Reading the Interface of a Nanobody and a RelE/ParE Family Toxin

The target is a type II toxin-antitoxin system RelE/ParE family toxin from Lactobacillaceae.

Target sequence: MYQIQYSKSFAASLSKTINYWEKQLKLSDKAITKYVSLIYRNINLLSEYPYISEDVSKKYHFNKSTYRITIGNQYCIFYRVDEHKKIVQIGSLFNNRQMRIKF

Starting nanobody, numbered sequentially rather than by an antibody scheme: EVQLVESGGGLVQPGGSLTLSCAASGFNLRLYSGAWYRQAPGKKRELVAGIDFEGITNYMDSVKGRFTISRDNAKNSVYLQMNSLRAEDTAVYYCAAYNIFFPTAEYWGQGTLVTVSS

All structures and binding effects here come from computation, not from measurement.

The first design makes two edits to the starting nanobody, our initial incumbent: R30G in CDR1 and F101V in CDR3. R30 forms salt bridges with target E22 and D29 and rests against I32, while F101 nestles among target Y6, F10, L14, V36, I39 and Y40. Does this design bind better or worse? Far worse, by prediction. No reliable bound structure emerges. Lost charge pairing and lost aromatic bulk could each be responsible.

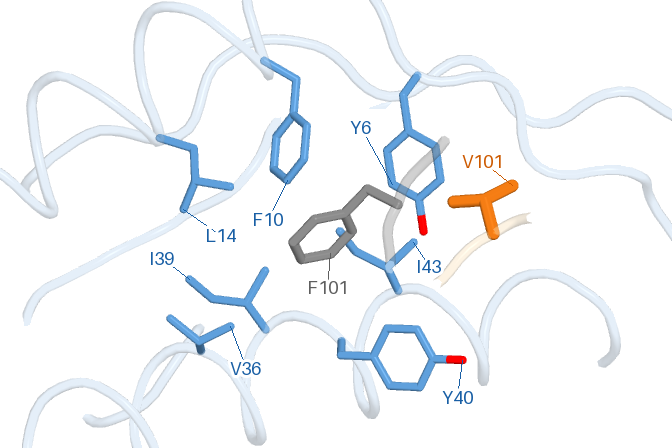
F101V laid onto the earlier design's pose near target Y6, F10, L14 and Y40, with the old side chain gray, the new one orange and target residues blue. Each close-up shows one of several predicted models, with close polar atoms joined by dashes; the text goes by what most predictions agree on, which may be fewer bonds.

The next design pairs L31P in CDR1 with E54L in CDR2. L31 touches target L14, I18 and V36, and E54 has a hydrogen bond to target S37 and a salt bridge with R41. Is it true that the pair weakens binding? True, predicted binding is much weaker. The binder cannot be placed with confidence. Proline may distort the loop, and leucine cannot make glutamate's polar bonds.

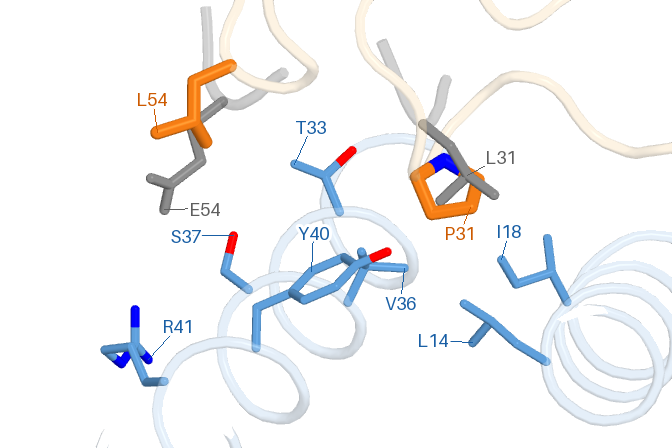
L31P and E54L, with target L14, I18, V36, S37 and R41.

Now L31I alters the same leucine, alongside A105L at a CDR3 position with no stable target contact. In which direction does affinity shift? Upward, the prediction says, and this design becomes the incumbent. I31 keeps only target V36 as a partner, and L105 gains none. The contacts do not explain the gain, and neither edit can claim it alone.

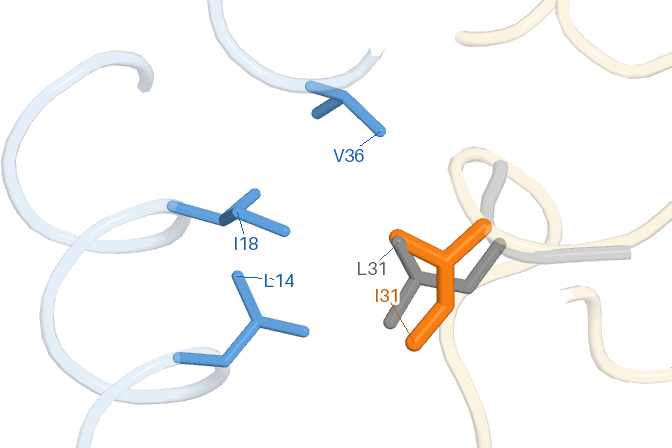
L31I beside target L14, I18 and V36.

With I31 and L105 carried forward, R30K replaces the arginine that pairs with target E22 and D29. Should this count as a gain-of-binding variant? No, it is predicted to lose a great deal of binding, and its placement becomes uncertain. Lysine keeps the positive charge, so arginine's broad, flat end group may matter more than charge alone.

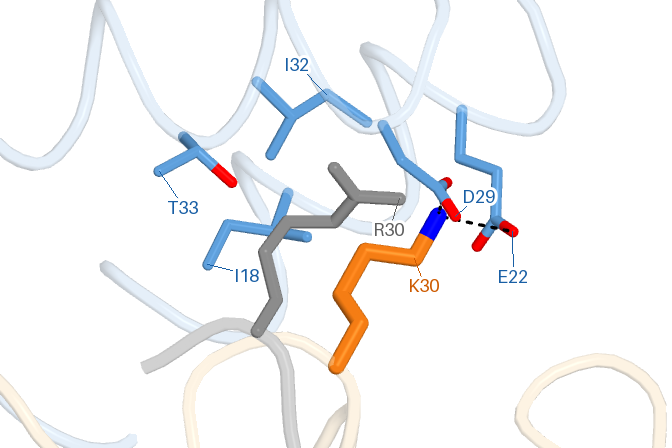
R30K near target E22, D29 and I32.

I31M puts a longer, flexible side chain where isoleucine meets target V36. Is binding better or worse than the incumbent's? Much worse, as computed. M31 reaches target L14 and I18 but gives up V36. Both leucine and isoleucine touch that valine, which suggests it is a contact worth keeping.

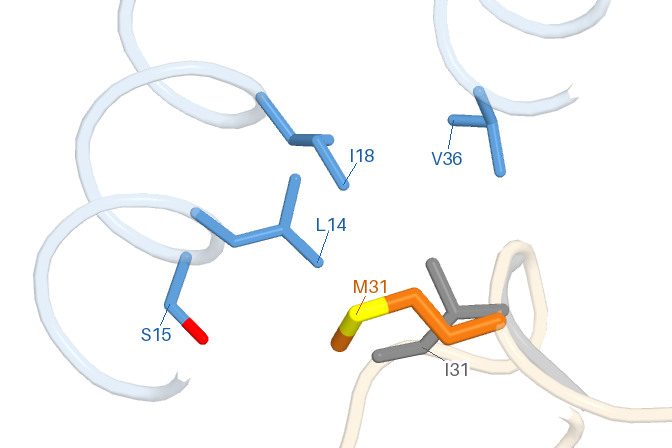
I31M among target L14, S15, I18 and V36.

S33N changes a CDR1 serine that has no lasting contact with the target. True or false: the nanobody becomes a weaker binder? False, it is predicted to be stronger, and N33 joins the incumbent. The asparagine has no steady target partner either, so the benefit may be indirect, perhaps through loop shape.

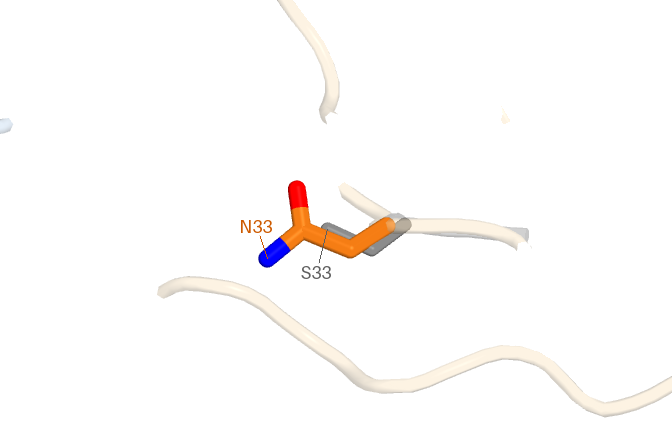
S33N, with no target residue close enough to be drawn.

Also in CDR1, N28S shortens a side chain that hydrogen bonds to target E22. Which way does affinity move? Neither way; predicted affinity is about the same, and the incumbent stays. S28 loses the bond while binder I31 picks up target L14, so the bond seems either dispensable or compensated for.

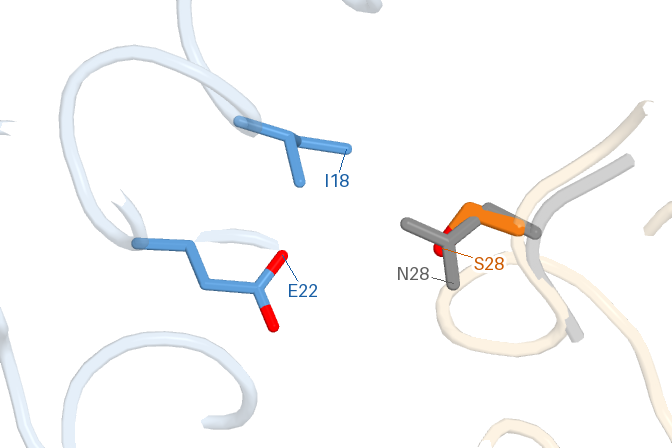
N28S near target I18 and E22.

N33S restores serine at a position without steady contact, while E54L removes the glutamate bonded to target S37 and R41. Does this design gain binding? No, the modelled loss is large. S33 has no stable partner, and L54 only grazes target T33 and S37. Binder N28 also loses its bond to target E22, and binder F53 loses target Y40. Undoing S33N and removing the salt bridge probably both contribute.

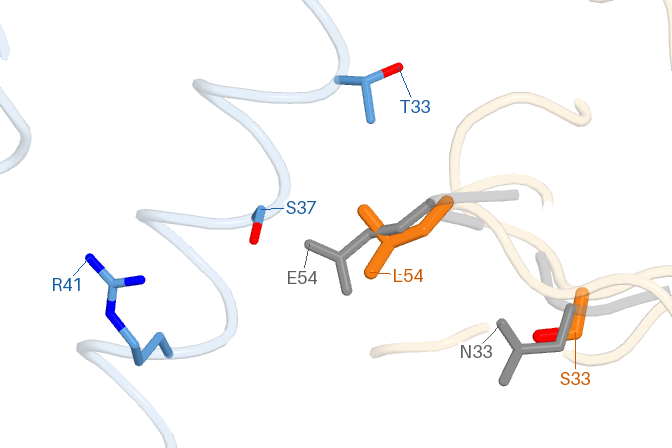
E54L and N33S, with target T33, S37 and R41.

R30I with E54L makes two charged positions hydrophobic, one paired with target E22 and D29, the other with target R41. Better binding or worse? Worse, according to the prediction. I30 lies against target D29 and I32, and L54 just brushes target S37. Target D29 trades its hydrogen bond with framework N73 for a backbone hydrogen bond with binder A74. The missing salt bridges are a plausible cause.

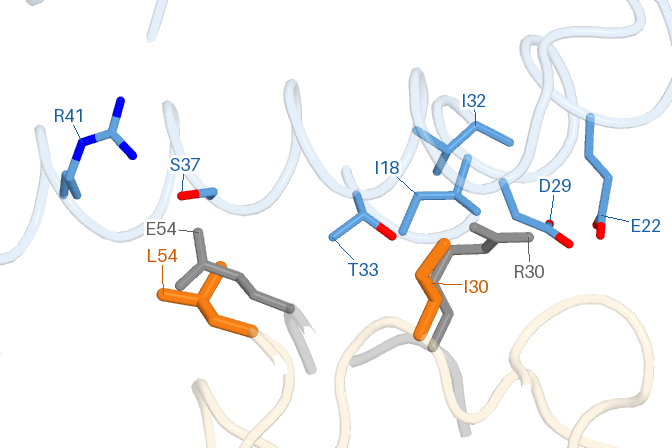
R30I and E54L, with target E22, D29, I32, S37 and R41.

N28S returns together with R30Y, replacing both binder residues that bond to target E22, including the arginine that also meets target D29 and I32. Is it true that binding weakens? False; predicted binding strengthens, and both edits enter the incumbent. Y30 presses against target D29 and I32, S28 skims target I18, and binder I31 adds target L14. Since N28S alone is about neutral, tyrosine likely drives the gain, perhaps through its flat ring, though the edits may cooperate.

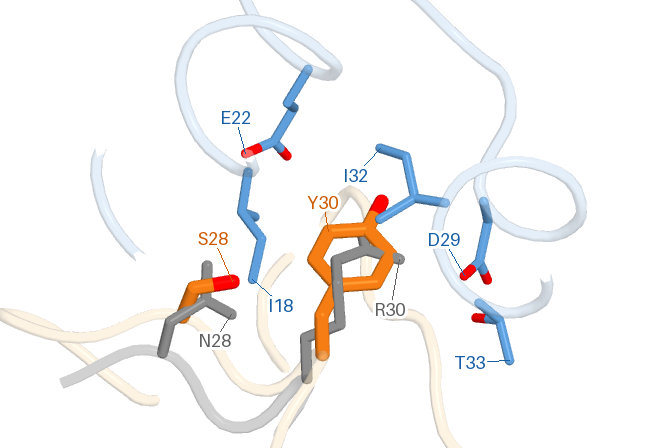
R30Y and N28S near target I18, E22, D29 and I32.

Y30R takes that ring away from target D29 and I32, while I100W enlarges a CDR3 residue resting on target Y40. Where does affinity go? Steeply downward, by computation, with no trustworthy bound arrangement. Losing tyrosine probably costs something and tryptophan may be too bulky, but the two effects cannot be separated.

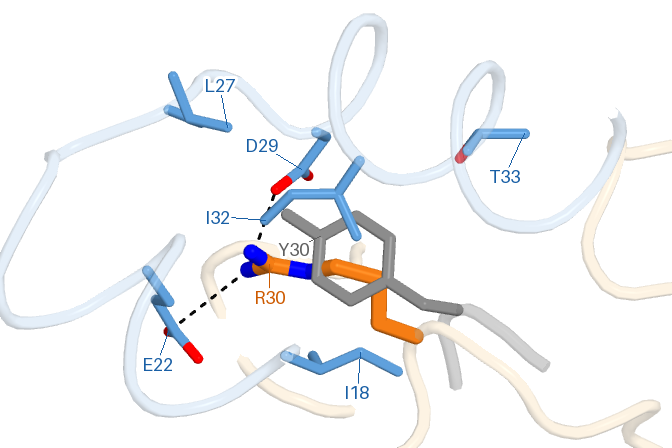
Y30R with target E22, D29 and I32.

Y30I alone offers target D29 and I32 a branched aliphatic side chain in place of the ring. Is this a gain-of-binding variant? No, expected binding falls sharply. I30 touches the same two residues, and binder A74 even adds a backbone hydrogen bond to target D29. The list of partners does not explain the loss; a ring may simply cover this surface better.

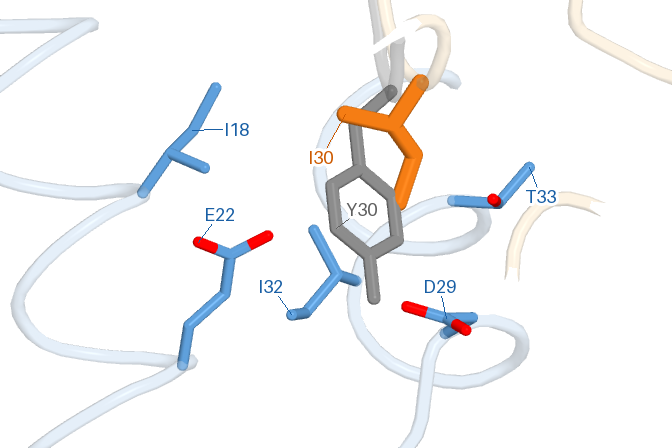
Y30I beside target D29, I32 and T33.

I100S puts a small polar residue where isoleucine leans on target Y40. Does it leave binding better or worse? Far worse in the prediction, which settles on no dependable complex. Hydrophobic cover for the target's ring appears important here.

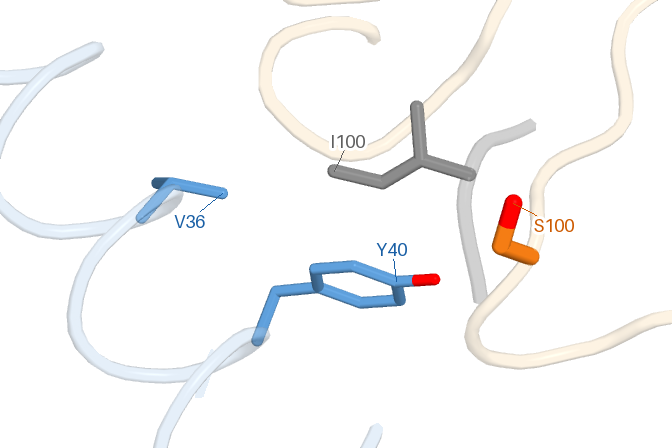
I100S near target V36 and Y40.

In CDR2, F53T replaces a phenylalanine lying across target V36, S37 and Y40. True or false: this makes a weaker binder? True, and the predicted drop is large. How the variant would sit is unclear, but threonine is probably too small to span that stretch of helix.

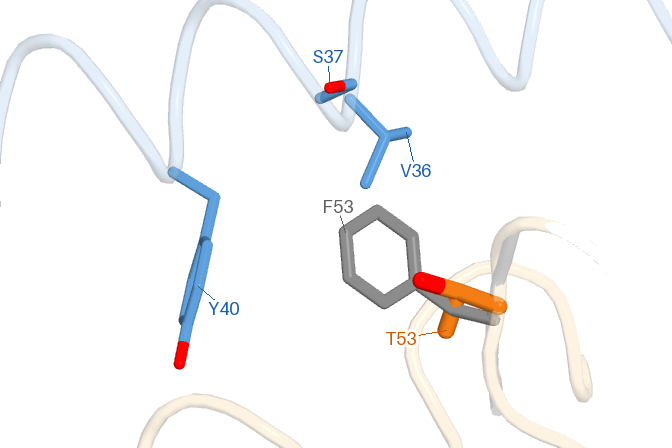
F53T laid onto the earlier design's pose, with target V36, S37 and Y40.

Y30G removes the side chain against target D29 and I32, and E54L removes the polar partner of target S37 and R41. In which direction does affinity move? Far downward, as modelled, and no convincing complex results. Both positions lose their chemistry, and glycine may also loosen CDR1.

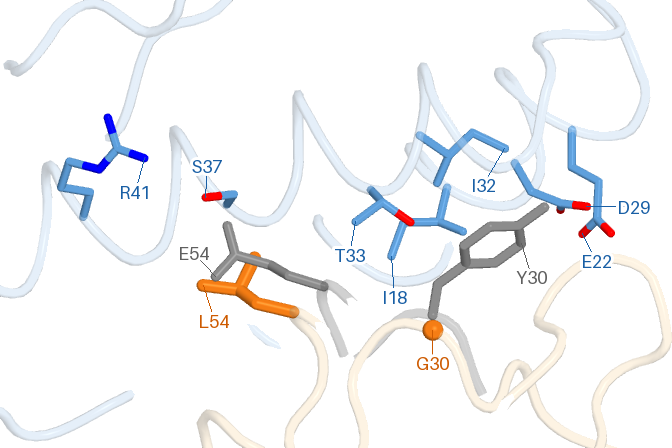
E54L and Y30G, with target D29, I32, S37 and R41.

Y30T and F53I exchange two rings for smaller branched side chains, the first facing target D29 and I32, the second target V36, S37 and Y40. Should this design be considered a gain in binding? No, it suffers a heavy predicted loss, and its position on the target is unresolved. This fits the single edits at both sites, which suggest that aromatic surface is hard to replace.

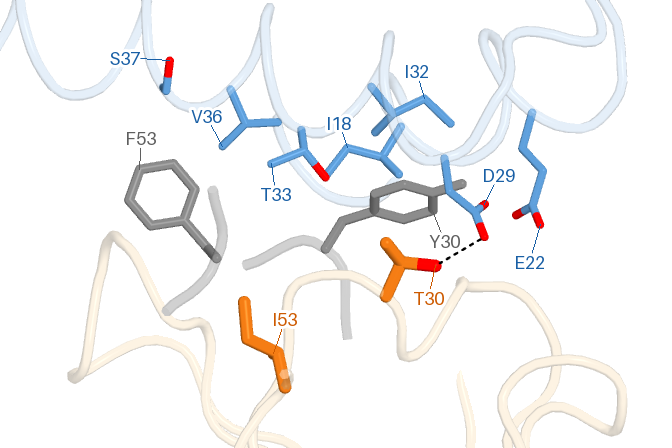
Y30T and F53I, with target D29, I32, V36 and S37.

The best design overall carries N28S, R30Y, L31I, S33N and A105L. It is predicted to bind far better than the start, with a confidently modelled interface.

Final sequence: EVQLVESGGGLVQPGGSLTLSCAASGFSLYIYNGAWYRQAPGKKRELVAGIDFEGITNYMDSVKGRFTISRDNAKNSVYLQMNSLRAEDTAVYYCAAYNIFFPTLEYWGQGTLVTVSS

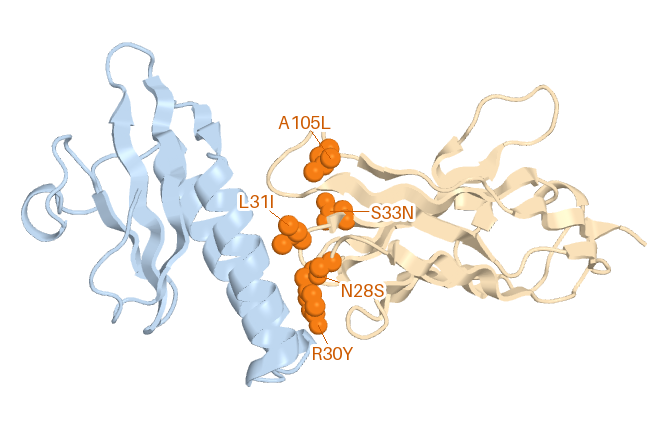
The whole final complex, with the target pale blue, the binder pale orange and side chains that differ from the start as orange spheres.

Against this largely helical site, the predictions favor broad hydrophobic packing supported by a few polar bonds. In CDR3, F101 sits among target Y6, F10, L14, I39 and Y40, F102 meets target Y6 and A11, and I100 covers target Y40. CDR1 does best with tyrosine at 30, against target D29 and I32, and isoleucine at 31, against target L14 and V36. CDR2 favors phenylalanine at 53 over target V36, S37 and Y40, and glutamate at 54 for target S37 and R41. Framework N73 adds a hydrogen bond to target D29, and binder N33 helps without steady contact. The case for binder E54 and F101 rests on contacts and paired edits, and that for F102 and N73 on contacts alone.

The predictions disfavor lysine or isoleucine at binder position 30, methionine at 31, and small polar side chains at 53 or 100. Keeping a residue's charge, or even its contact partners, does not ensure that predicted binding survives, so the shape of the side chain appears to matter as well.